# A binder against the strand and helix of a DUF4160 protein

A tryptophan, with its broad indole ring, marks the binding site on this DUF4160 domain-containing protein from Gemmatimonadota. It sits on a short strand beside a helix that carries both hydrophobic and charged side chains.

Target sequence: MPTVLKTAGFIIRVHGPPREHPPPHVHVERGHDELVVIRLGTATSPPSVWAVYRMRNVDVLRAFRLVETHHALIDAAWRRLHG

Starting minibinder: MVYILVNKDGDEFEVTAMYEENENNVEELYLDAKLSEEEVLEIIKKHFGLKTLRLTHSIDNEGQEYLFILAEQ

Here is the predicted structure of the unmutated complex.
């Protein structure tokens, strides 16, 4: 489960392919048990929050902003692992 | 841009907003859980002065619903 970036207490990870090919997404973790799953943006759609686990709303939004800020790096990591 | 997350916590919707220009400027608003989604969205639009918005629905493994809003003022 490769880590793409660690910053501001968050860990951004891209998971390897499942049996089916889901839409591109990342897992953003914080601390022991906090997680948000963010679907990556496309040319026609911005990224979006897909699932939240034990993360406070403000931290979800901070995680979302980090994904926006580093979107190109994350896209490259996704393509390297799944392409 | 304003980034807004809404979740239902007991008898209230918790609305959390963060501004792109100053991410330390975080605002919280609590709304009656008996309001419909349409009513909640209208209150949010008026309170934050939103002109455009994009809405995404999300749920966790326990079925808790979140509304994720990307908006311009």
């Amino acid at each position: 489960m490769p880590t793409v970036l660690k910053t501001a207490g968050f860990i951004i990870r891209v998971h390897g392919p499942p049996r089916e090919h889901p839409p591109p997404h990342v897992h953003v973790e914080r601390g022991h048990d906090e997680l948000v799953v963010i679907r990556l943006g496309t040319a026609t759609s911005p990224p979006s929050v897909w699932a939240v686990y034990r993360m406070r709303n403000v931290d979800v939004l901070r995680a979302f902003r980090l994904v926006e800020t580093h979107h190109a790096l994350i896209d490259a990591a996704w393509r390297r692992l799944h392409g | 841009m304003v980034y807004i997350l809404v979740n239902k916590d007991g008898d209230e919707f918790e609305v959390t907003a963060m501004y792109e220009e100053n991410e330390n400027n975080v605002e919280e608003l609590y709304l009656d859980a008996k309001l419909s989604e349409e009513e909640v969205l209208e209150i949010i639009k008026k309170h934050f002065g939103l002109k455009t918005l994009r809405l995404t629905h999300s749920i966790d493994n326990e079925g808790q619903e979140y509304l994720f809003i990307l908006a311009e003022q």

The binder met this site mainly through its own strands, and every replacement was made in the binder. All structures and effects on binding were computed from a predictive model, and none was measured.

## The target strand and the neighbouring helix

Changing threonine 56 to serine, on the binder's fourth strand, was predicted to leave binding essentially unchanged. Threonine had rested against the target's Ser48, whereas serine, a methyl group smaller, only grazed Ser48 and Val49. That contact seemed to matter little, and the starting design was kept.

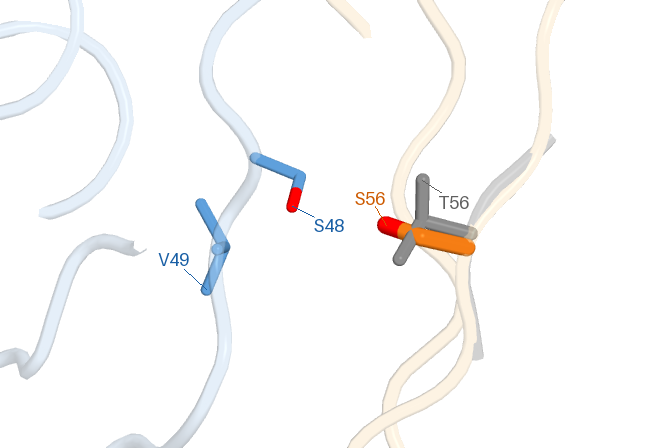
Threonine 56 to serine near the target's Ser48 and Val49, with the old side chain gray, the new one orange and target residues blue. In every panel, a dashed line is a polar contact in that particular model; the description keeps to bonds found in a majority of the models.

The combination of leucine 5 to phenylalanine, asparagine 7 to serine and arginine 54 to isoleucine was predicted to stabilize the complex. On the first strand, leucine had touched the target's Asn57, Val60 and Leu61. The larger ring also reached Val49 and Val52, spanning helix and strand. The backbones of binder residues 5 and 14 gained hydrogen bonds to the target's Asn57, and Ser7 preserved the one asparagine had made. On the fourth strand, Ile54 met the target's Pro46 as arginine had, but without a charge. No replacement could be credited alone, and together they formed the best design so far.

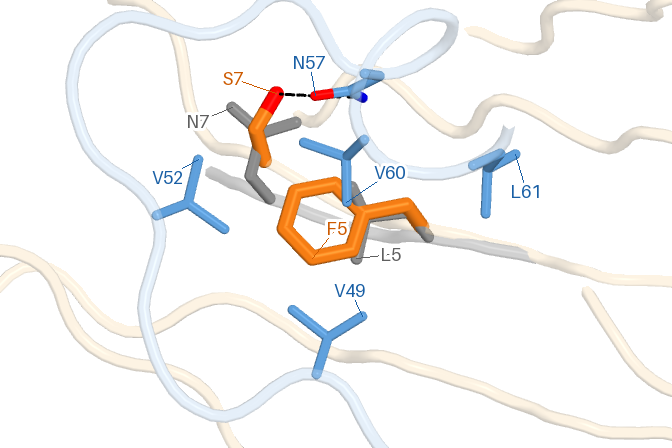
Leucine 5 to phenylalanine and asparagine 7 to serine, with the target's Val49, Val52, Asn57, Val60 and Leu61.

Taking phenylalanine 5 to leucine, serine 7 to asparagine and glutamate 12 to lysine made no appreciable difference to predicted binding. The reach to the target's Val49 and Val52 disappeared, as did the backbone bonds to Asn57, although Asn7 still bonded to it. Binder residue 12 made no lasting contact in either form. The variant was not adopted, but it hinted that Ile54, which it retained, had contributed to the earlier gain.

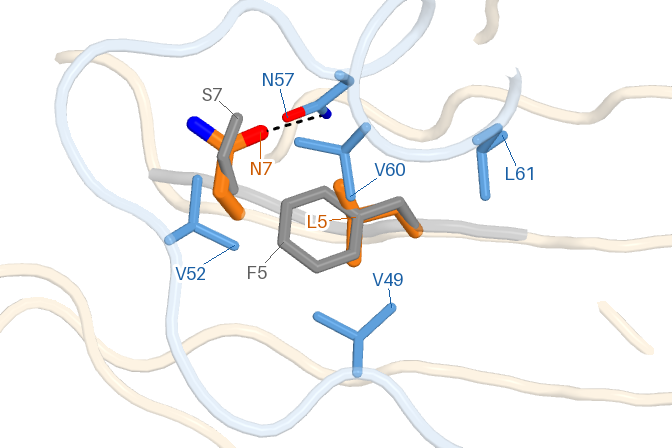
Phenylalanine 5 to leucine and serine 7 to asparagine, with the target's Val49, Val52, Asn57, Val60 and Leu61.

With serine 58 to alanine, the design was more likely to bind, by the model. This fourth-strand serine had lain against the target's Val49 and Trp50 and hydrogen-bonded to the Val49 backbone. Alanine kept the packing without the bond, while the binder's Met18 lost touch with the target's Arg65. A methyl group probably suited this nonpolar spot better than a hydroxyl, which is costly to strip of water. Ala58 joined the best design so far.

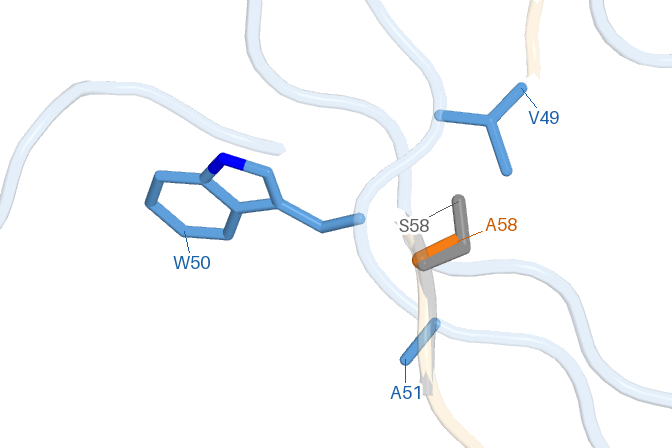
Serine 58 to alanine beside the target's Val49, Trp50 and Ala51.

A variant carrying phenylalanine 5 to leucine, methionine 18 to glutamine and aspartate 60 to tyrosine was expected to hurt binding. Leu5 again fell short of the target strand. On the second strand, Met18 had touched the target's Leu61 and Arg62; glutamine gave up Arg62 and hydrogen-bonded to Arg65. The backbones of binder residues 19 and 20 also bonded to that arginine, but its salt bridge with the binder's Glu23 vanished. Tyr60 lost aspartate's light touch on the target's Val52 and Tyr53. The new hydrogen bonds apparently did not repay these losses, and the variant was dropped.

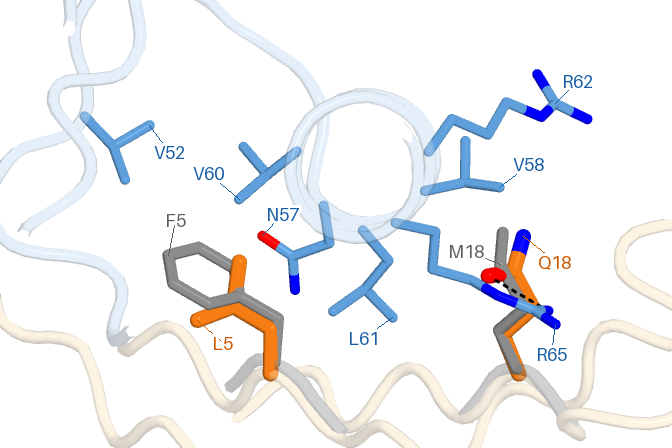
Phenylalanine 5 to leucine and methionine 18 to glutamine, with target residues including Val52, Leu61, Arg62 and Arg65.

Threonine 56 to serine, now in the design containing Ala58, again neither helped nor hurt in the model. Serine only brushed the target's Ser48 and Val49, and the binder's Met18 regained contact with the target's Arg65. Threonine stayed.

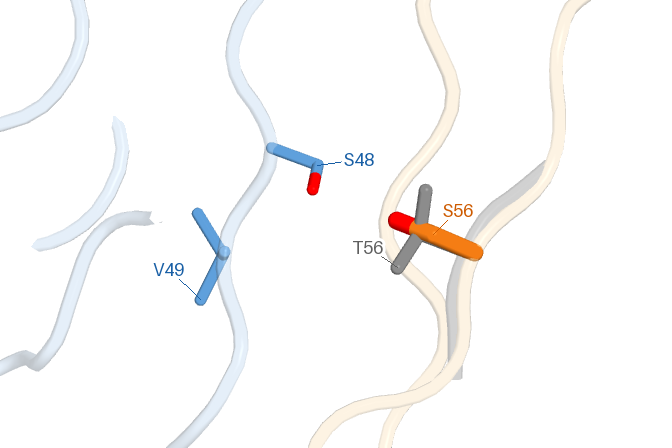
Threonine 56 to serine, with the target's Ser48 and Val49.

## The hydrophobic face around the target's Leu61 and Phe64

Together, tyrosine 3 to valine, alanine 58 to phenylalanine and leucine 70 to arginine were predicted to destabilize the complex severely. The binder's Tyr3 had lain along the target's Phe64, Arg65 and Glu68, hydrogen-bonding to the last; valine reached only Leu61. Arg70 exchanged nonpolar contacts with the target's Pro46 and Phe64 for a salt bridge to Glu68. Phe58 added a contact with the target's Ala51, but the binder's Ile59 lost its backbone bonds to Trp50 and Val52. The bulky ring may have pried the strands apart, though blame could not be assigned, and all three were discarded.

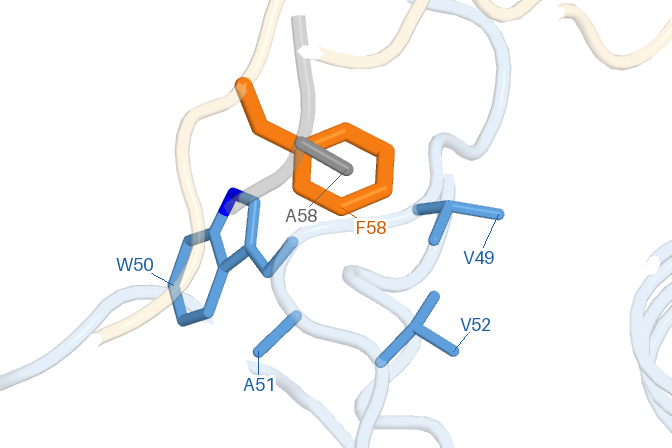
Alanine 58 to phenylalanine, with the target's Val49, Trp50, Ala51 and Val52.

Valine 6 to threonine made the design far less likely to bind, by the model, which could no longer place it reliably. This first-strand valine had only skimmed the target's Asn57, so contacts did not explain the result. A hydroxyl here may have disturbed the binder's own hydrophobic packing. Valine was retained.

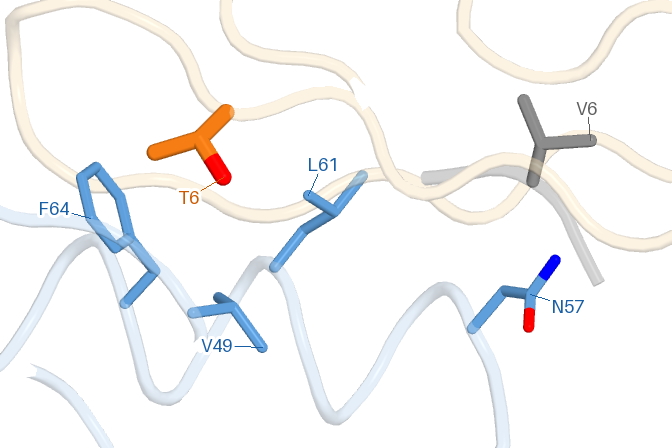
Valine 6 to threonine, laid onto the earlier design's pose, with the target's Val49, Asn57, Leu61 and Phe64.

Combining phenylalanine 5 to leucine, serine 7 to asparagine and isoleucine 54 to glutamate was expected to hurt. The reversals at 5 and 7 cost the same contacts as before, and the binder's Thr16 also left the target's Leu61. Glu54 still touched the target's Pro46, but brought a carboxylate to a nonpolar ring. Since those reversals had been tolerated earlier, suspicion fell on position 54, although the designs differed elsewhere too. The variant was set aside.

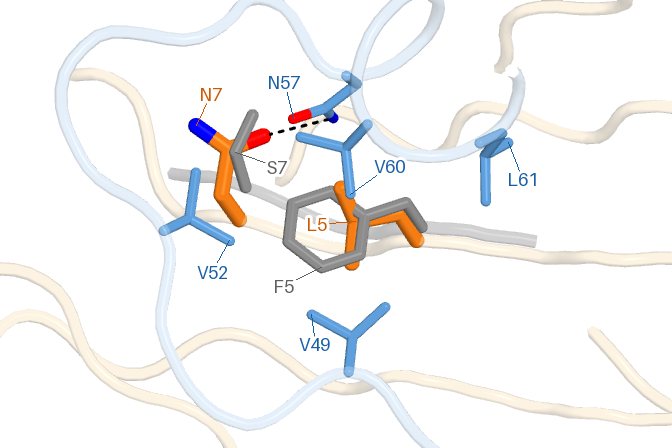
Phenylalanine 5 to leucine and serine 7 to asparagine, shown against the target's Val49, Val52, Asn57, Val60 and Leu61.

A large predicted destabilization followed the replacement of phenylalanine 68 to arginine. From the fifth strand, the ring had nestled among the target's Ser48, Val49, Leu61 and Phe64. Arginine touched only Val49, and the binder's Phe5 lost its hold on the target's Val52 and its bond to Asn57. A charged group was probably ill suited to this largely hydrophobic patch, and phenylalanine remained.

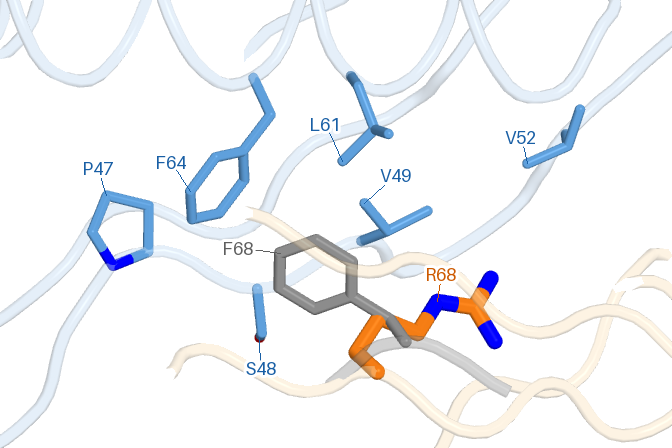
Phenylalanine 68 to arginine, with target residues including Ser48, Val49, Leu61 and Phe64.

Phenylalanine 5 to glutamine, threonine 16 to valine and glutamate 20 to arginine were together expected to hurt greatly. No reliable placement emerged, so only the old contacts offered clues. Glutamine put a polar amide where a ring had covered hydrophobic residues. Valine lacked the hydroxyl with which Thr16 had bonded to the target's Asn57, and Arg20 brought a like charge to a loop near the target's Arg65. Any of these could have contributed, and none was kept.

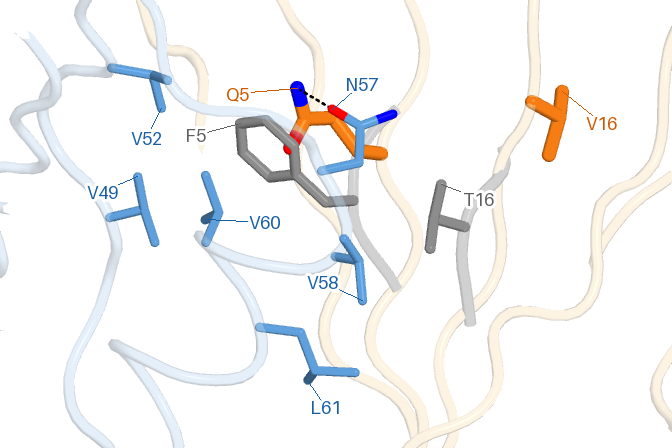
Phenylalanine 5 to glutamine and threonine 16 to valine, with target residues including Val49, Asn57, Val58 and Leu61.

The model made binding much less likely with glutamate 14 to alanine, glutamate 23 to valine and leucine 70 to tryptophan. Ala14 preserved the backbone bond to the target's Asn57. Val23 still touched the target's Arg65 but could not form a salt bridge, and the binder's Tyr3 lost contact with that arginine. Trp70 met the target's Pro46 but no longer Phe64. The changes at 23 and 70 were thus the likelier causes, and the variant went no further.

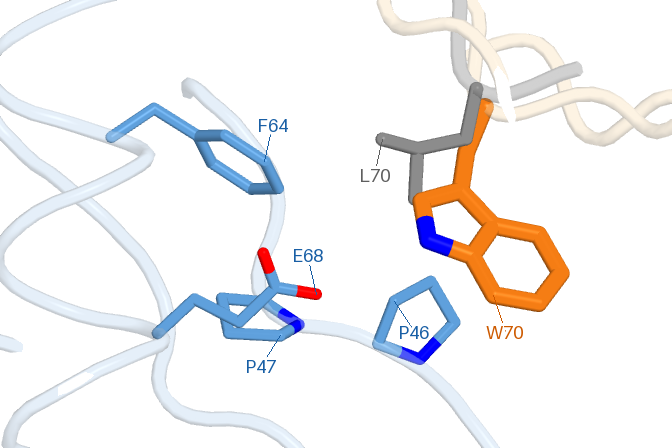
Leucine 70 to tryptophan, with the target's Pro46, Pro47, Phe64 and Glu68.

Introducing phenylalanine 5 to serine, threonine 56 to leucine and phenylalanine 68 to tyrosine was predicted to destabilize the complex sharply, leaving no dependable bound structure. Serine removed the ring spanning the target's strand and helix, leucine added bulk near its Ser48, and tyrosine brought a hydroxyl toward its Leu61 and Phe64. Their effects could not be separated, and the best design so far stood.

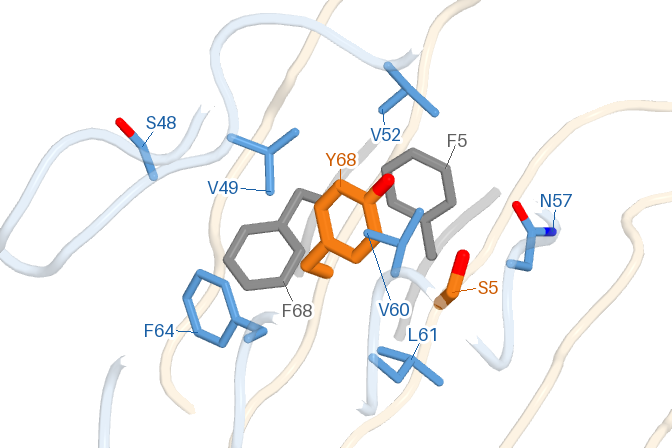
Phenylalanine 68 to tyrosine and phenylalanine 5 to serine, with target residues including Val49, Val52, Leu61 and Phe64.

## The binder's helix and the paired strands

Glutamate 42 to serine left predicted binding about where it was. Neither residue, on the binder's helix, made lasting contact with the target, which probably explained the indifference. The replacement was not carried forward.

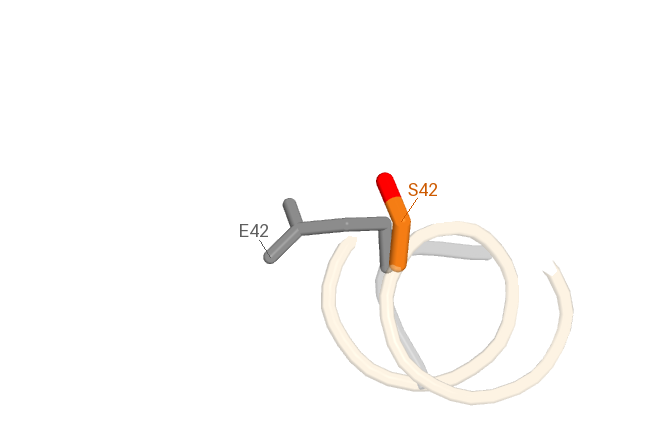
Glutamate 42 to serine, with no target residue close enough to be drawn.

Changing phenylalanine 68 to leucine was expected to hurt, though less than arginine had. Leucine still touched the target's Ser48, Val49 and Phe64 but missed Leu61, and the binder's Ile59 lost its backbone bonds to the target strand. Hydrophobicity alone seemed insufficient without the ring's reach, so Phe68 was kept.

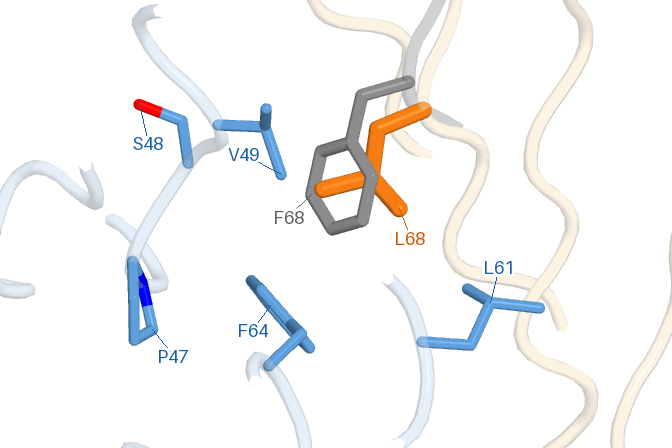
Phenylalanine 68 to leucine, with the target's Pro47, Ser48, Val49, Leu61 and Phe64.

Isoleucine 59 to methionine had no clear effect on the predicted complex. Both residues paired with the target's Trp50 and Val52 through backbone hydrogen bonds, which presumably left some freedom in the side chain. Isoleucine stayed.

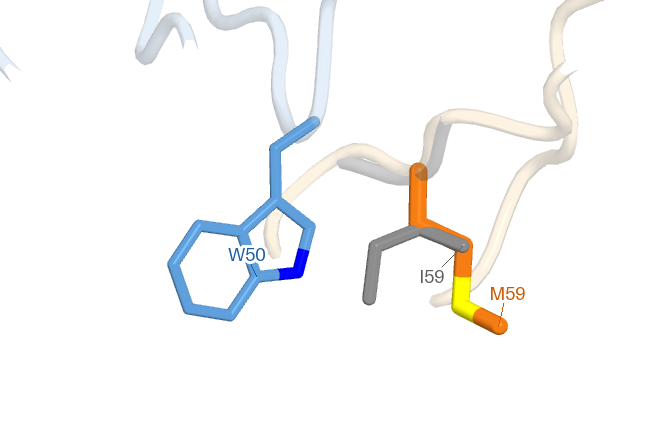
Isoleucine 59 to methionine beside the target's Trp50.

Glutamate 14 to leucine, asparagine 61 to glutamate and tyrosine 66 to asparagine were jointly expected to help. The binder's Asn61, in the loop after the fourth strand, had rested on the target's Tyr53. Glutamate kept that contact, paired its backbone with Val52, and both touched Arg54 and hydrogen-bonded to its backbone. Leu14 maintained the backbone bond to the target's Asn57, while binder residue 66 had no persistent contact before or after. Extended strand pairing was a plausible explanation, though Glu61 was never tested alone. All three were adopted.

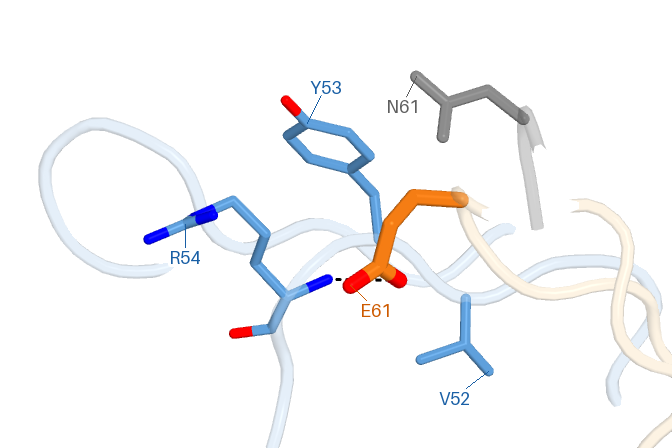
Asparagine 61 to glutamate, with the target's Val52, Tyr53 and Arg54.

## The whole interface

That variant was the best design overall, with a confidently modelled interface and a far better predicted chance of binding than the start. It carried Phe5, Ser7, Leu14, Ile54, Ala58, Glu61 and Asn66.

Final sequence: MVYIFVSKDGDEFLVTAMYEENENNVEELYLDAKLSEEEVLEIIKKHFGLKTLILTHAIDEEGQENLFILAEQ

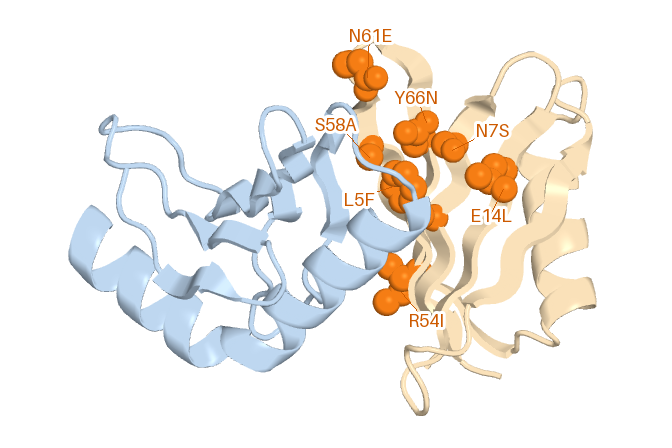
The final complex, with the target pale blue, the binder pale orange and side chains that differ from the start as orange spheres.

The predictions favored a binder that paired its backbone with the target's Trp50 and Val52 while covering the hydrophobic face between strand and helix. The clearest preferences were phenylalanine at binder position 68, against the target's Val49, Leu61 and Phe64; a small nonpolar alanine at 58; and valine over threonine at 6. Evidence from combined replacements supported phenylalanine or leucine at 5, and aliphatic residues at 54 and 70 near the target's Pro46.

Around this core, the favored design supplied polar partners: Ser7 and Thr16 for the target's Asn57, Tyr3 for its Glu68, Glu23 for its Arg65, and Glu61 for its Arg54 backbone. The predictions argued against charge or a smaller side chain at 68 and, less certainly, against polar residues at 5, bulk at 58, and new polar bonds bought at the cost of hydrophobic packing.